The target was the transferrin-binding protein B C-lobe/N-lobe beta barrel domain-containing protein from Balneolaceae.

Target sequence: MPSSFFAQQSQEAQTLKGRIVAQVSQEDMKIIDVGDVSGHSVMLLRAKGLAFLENGEVAEVTATEIIDDINGNATYWGYEILTFEDGSTVANKFEGNSTTSRDGKFVDFEGTFTYTQGTGRFAGIEGSGTHEGRNYASSGAGFYVNFEGTFTLSSN

Starting nanobody, numbered sequentially: EVQLVESGGGLVQPGGSLRLSCAASGRTSIVNYYGWFRQAPGKGRELVASINTGDGDTYYPDSVEGRFTISRDNAKRMVYLQMNSLRAEDTAVYYCAALVGGGRGGGKDYWGQGTQVTVSS

All structures and outcomes are model predictions, not laboratory measurements.

The first mutant combined T53->V, G103->A and D109->L in the nanobody. T53 had hydrogen-bonded to target N71, the G103 backbone to target S98, and D109 had rested on target S138. The substitutions seemed to hurt predicted binding, leaving the starting design as the incumbent. V53 lost its hydrogen bond, and A103 exchanged its own for contact with target I67 and Y76; either loss may have mattered.

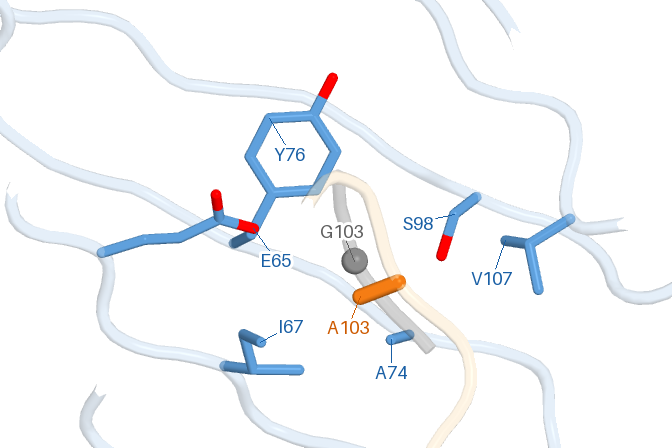
G103->A beside target I67, Y76 and S98, with the old side chain gray, the new one orange and target residues blue. These views use one predicted model apiece and draw its polar contacts as dashes; only those that persist from model to model count as bonds in the text.

Next came I30->F, Y59->K and G105->H. I30 had touched target I31, D33 and S41, Y59 had lain against target R102 and D103, and the G105 backbone had bonded to target E65. The predicted verdict was severe impairment. No reliable bound arrangement emerged, so the cause could not be assigned.

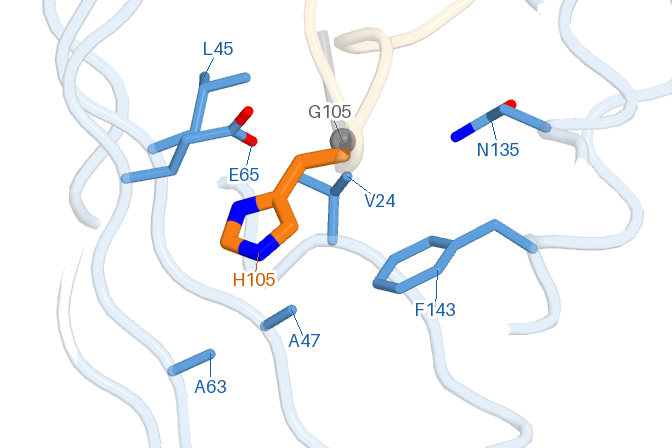
G105->H with target L45, E65 and F143.

G102->D replaced a CDR3 glycine that grazed target D69, G72 and their neighbors. The mutant underperformed the incumbent in prediction. The aspartate hydrogen-bonded to target T100 but sat close to target D69, where like charges probably repelled.

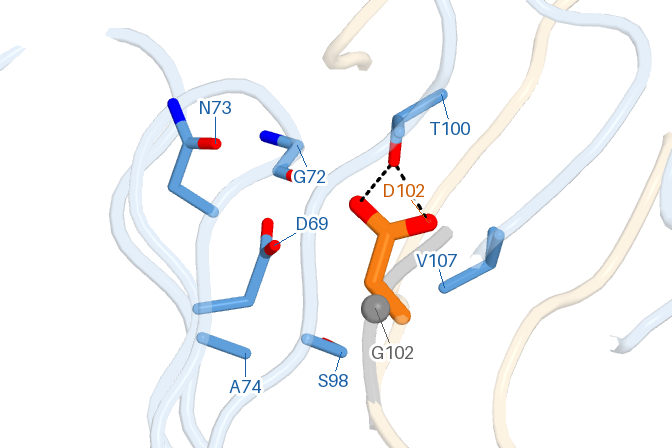
G102->D with target D69, G72 and T100.

Y33->N, G102->S and K108->H altered that glycine, a tyrosine contacting target T100, S101 and G104, and a lysine touching target M29. Binding was expected to strengthen, and the mutant became the incumbent. S102 hydrogen-bonded to target D69 and H108 to target Q26, while N33 touched only target G104. A neutral hydroxyl plausibly suited D69 better than a carboxylate, although its contribution was not isolated.

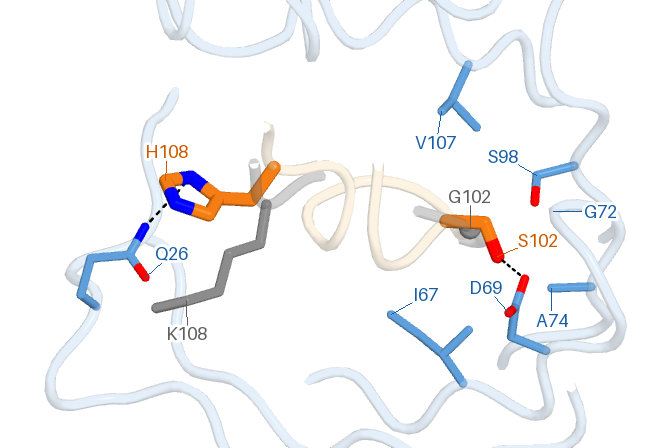
G102->S and K108->H with target D69, G72 and Q26.

T53->S, L99->I and R104->K followed. T53 now only brushed target N71, and L99 touched target G104. Binder R104 lay against target E65, Y76, F94 and F109 and formed a salt bridge with target E80. These substitutions appeared to harm modelled binding. Lysine retained arginine's contacts, but S53 and I99 largely disengaged, so the cost may have arisen outside the pocket.

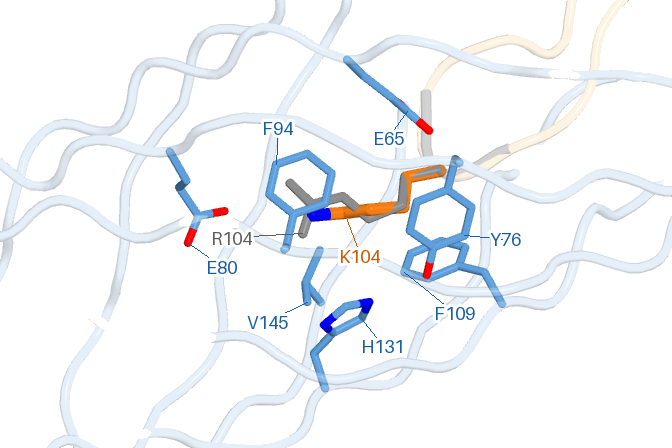
R104->K with target E65, Y76, E80 and F94.

S102->L, R104->N and G105->Q changed the CDR3 residues bonded to target D69, E80 and E65, respectively. The prediction was a large impairment, with no dependable placement of the binder. Crowding and lost polar partners were both plausible causes.

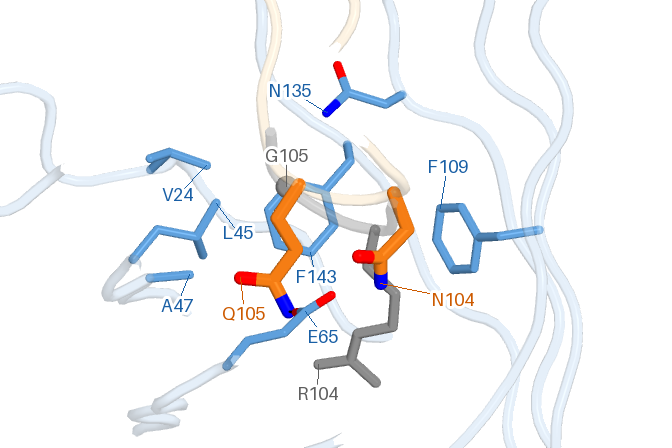
R104->N and G105->Q with target L45, E65 and F109.

D57->E, R104->M and D109->L replaced residues that formed salt bridges with target R102 and E80 and a hydrogen bond with target S138, respectively. The mutant fell below the incumbent in prediction. E57 kept its bridge, whereas L109 lost its hydrogen bond. M104 retained the aromatic contacts and added target F143 but could not pair with E80, suggesting that hydrophobic filling did not replace charge.

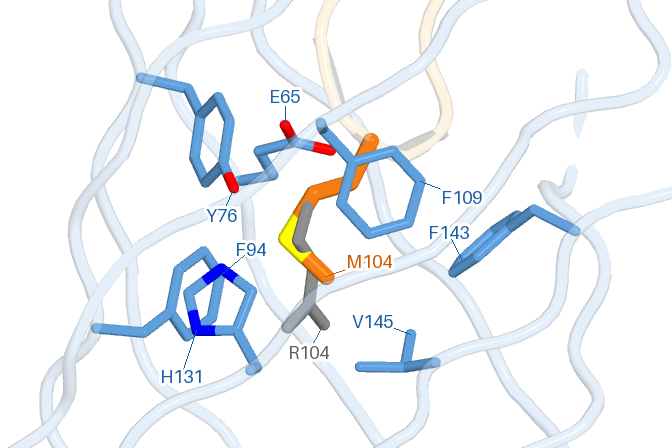
R104->M with target E65, Y76, F94 and F143.

R104->M and D109->L were then combined with G54->D, at a glycine skimming target N71. Weaker binding was expected. D54 gained nothing, and methionine reached target F143 and V145 but again lacked the salt bridge, a possible shared cause with the preceding mutant.

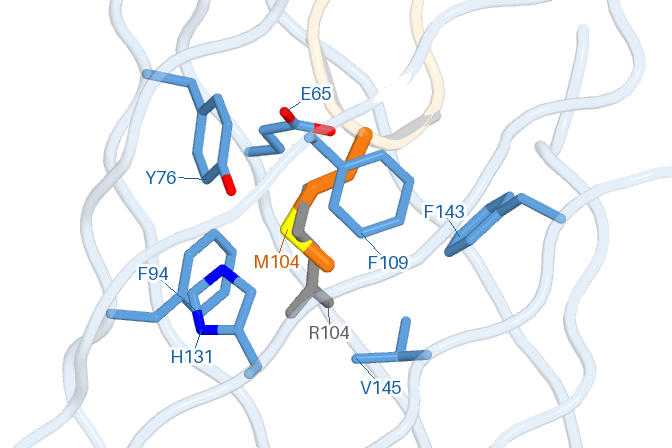
R104->M with target F109, F143 and V145.

N32->H, D57->E and H108->Y came next. N32 had hydrogen-bonded to target D69 and G72, D57 had paired with target R102, and H108 had bonded to target Q26. The set seemed to help predicted binding and was carried forward. H32 lay against target N71, G72 and T100, and E57 preserved the bridge. Y108 bonded to the backbone of target G104 and covered target A137 and S138. The larger rings may have fitted these loops better, but no substitution could be credited alone.

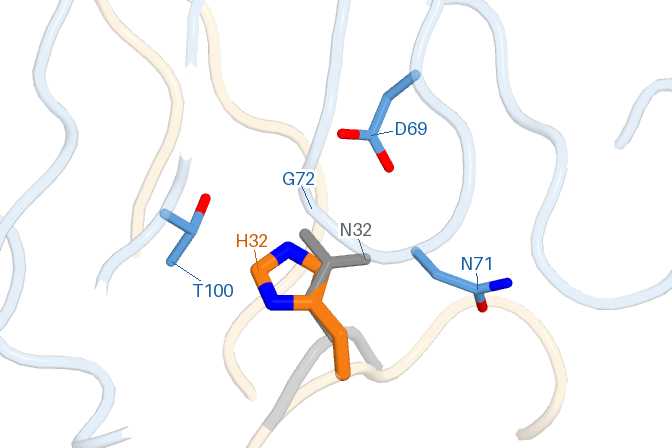
N32->H with target D69, N71, G72 and T100.

N33->S, Y108->P and Y110->A shortened an asparagine now bonded to the backbone of target R102 and removed tyrosines touching target G104, A137 and S138 (Y108) and I31 (Y110). The computed result was a marked impairment. S33 and A110 made no lasting contact, and P108 touched only target M29. The smaller residues probably lacked the necessary reach.

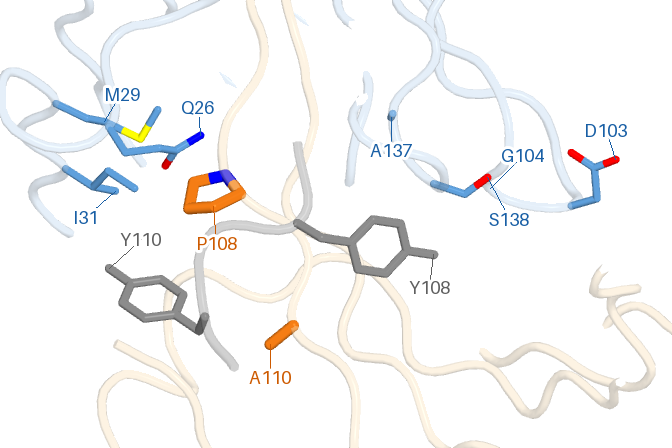
Y108->P and Y110->A with target M29, I31, A137 and S138.

S50->L, R104->N and Y110->D replaced a serine bonded to the backbone of target D103, the pocket arginine and the tyrosine on target I31. The mutant ranked far below the incumbent in prediction. L50 touched D103 without a hydrogen bond, and D110 disengaged. N104 bonded to target E65 but lost target E80, F94 and F143, probably because it was short and uncharged.

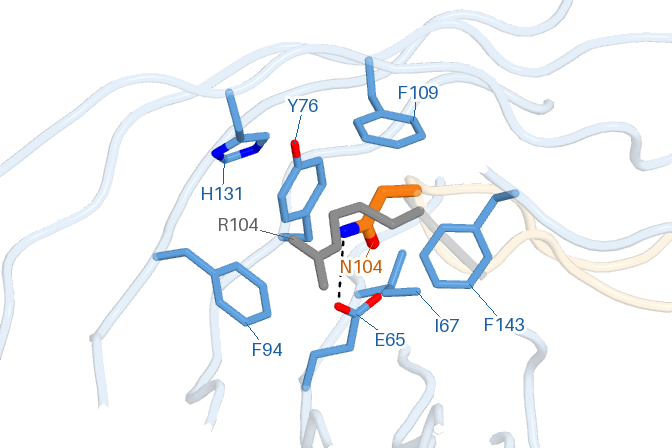
R104->N with target E65, Y76, F94 and F109.

N33->L, G103->V and R104->H altered residues bonded to target R102, S98 and E80, respectively. Binding was expected to weaken sharply. The model found no credible complex, leaving the individual effects unresolved.

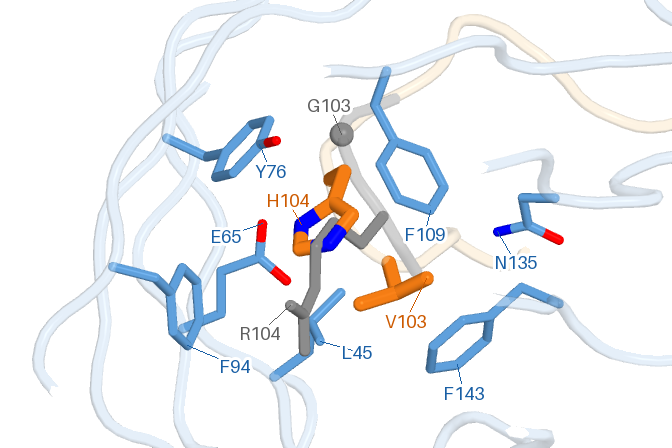
R104->H and G103->V with target E65, Y76 and F109.

G103->L was tested alone, at the glycine whose backbone bonded to target S98. It appeared to damage predicted binding severely, and no trustworthy complex formed. The loop probably needed glycine's small size or flexibility here, consistent with the earlier alanine and valine mutants.

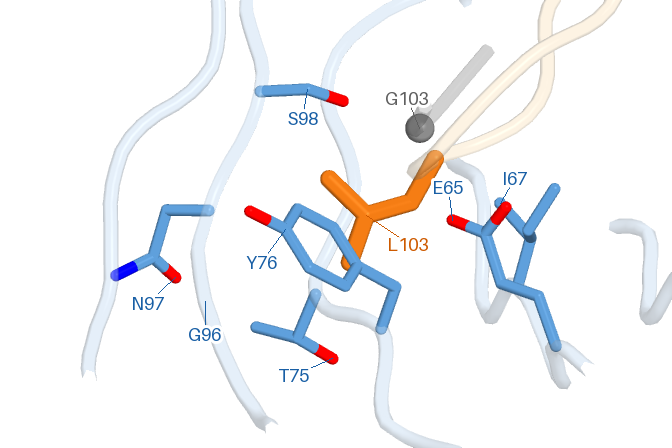
G103->L laid onto the earlier design's pose, with target I67, Y76 and S98.

D109->L was also tested alone, with the aspartate now resting on target M29. The predicted verdict was improvement, and the mutant became the incumbent. Leucine kept that contact, plausibly offering methionine a better nonpolar partner, and binder H32 gained hydrogen bonds to target D69 and G72. The earlier losses involving this substitution may have reflected its companions, or a setting in which it faced target S138.

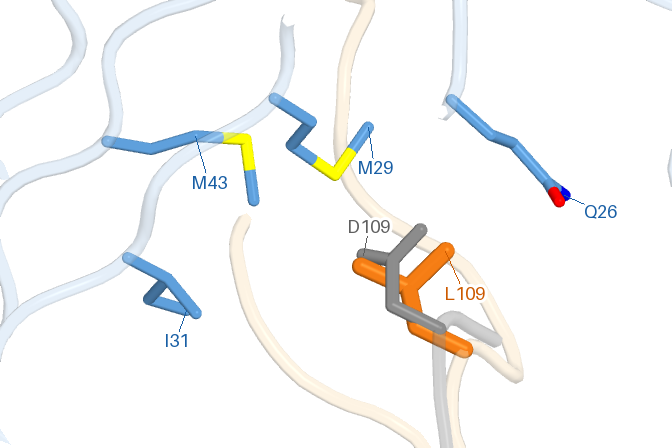
D109->L with target M29, I31 and M43.

S102->A removed the hydroxyl from a serine now hydrogen-bonded to target G72, S98 and T100. The mutant greatly underperformed the incumbent in prediction. Alanine kept only a contact with G72, suggesting that the hydroxyl had anchored the loop and that small size was not enough.

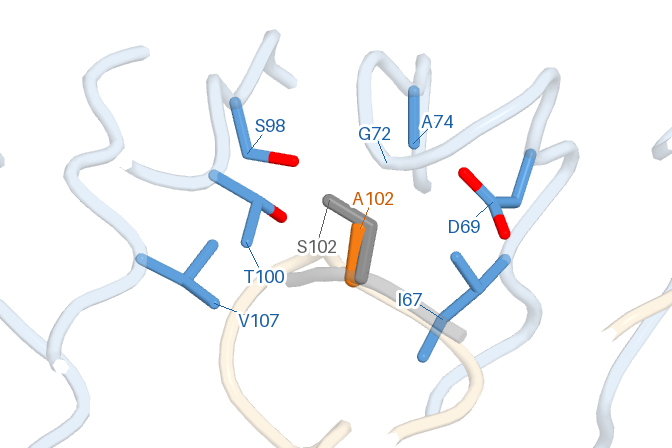
S102->A with target G72, S98 and T100.

S29->N, G103->K and G105->F replaced a serine bonded to target D33 and G39, a glycine bonded to target S98 and N135, and a glycine grazing target V24, L45 and nearby residues. Much weaker binding was expected. No reliable complex emerged; lysine at 103 might have sufficed to cause this, given the result with leucine.

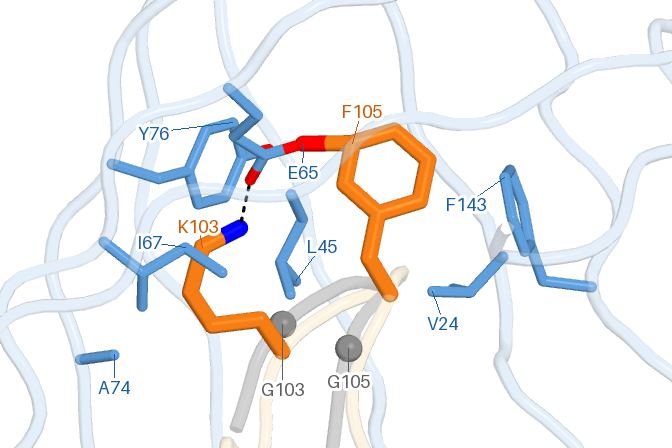
G105->F and G103->K with target V24, L45, I67 and Y76.

The best design carried N32->H, Y33->N, D57->E, G102->S, K108->Y (by way of histidine) and D109->L. It was predicted to bind far better than the start, with a confidently modelled interface.

Final sequence: EVQLVESGGGLVQPGGSLRLSCAASGRTSIVHNYGWFRQAPGKGRELVASINTGDGETYYPDSVEGRFTISRDNAKRMVYLQMNSLRAEDTAVYYCAALVGSGRGGGYLYWGQGTQVTVSS

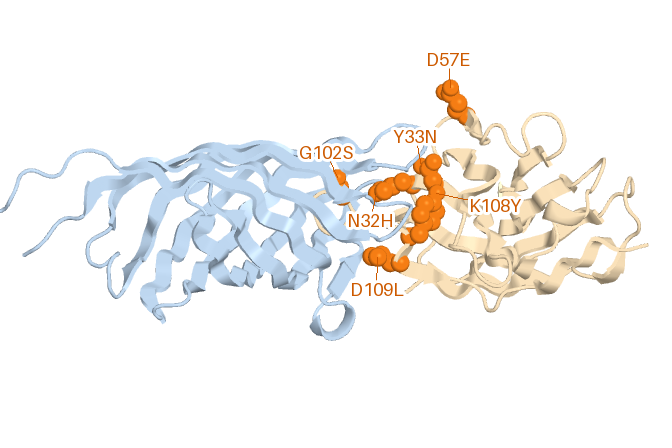
The final complex, with the target pale blue, the binder pale orange and side chains differing from the start as orange spheres.

The predictions favored a CDR3 lying closely against the target's strands. Binder position 102 needed a small, neutral hydrogen-bonding side chain for target G72, S98 and T100, and position 103 needed glycine, whose backbone bonded to target S98 and N135. At 104, a long, positively charged arginine suited a pocket of aromatic and acidic residues, finally touching target F109 and F143 and pairing with E65. Every replacement of R104 or G105 fared worse, though none was tested alone.

Around this core, the favored design placed binder L109 on target M29, Y108 on target S138, and I30 and V100 on target I31. Binder S29 and H32 hydrogen-bonded to target D33 and D69, respectively, N33 and S50 bonded to the backbone of the target's R102 and D103, and the acidic D55 and E57 paired with target R102. The predictions argued against negative charge beside target D69, losing the hydroxyl at binder 102 and adding bulk at 103, and less directly against enlarging 105 or removing the charge at 104.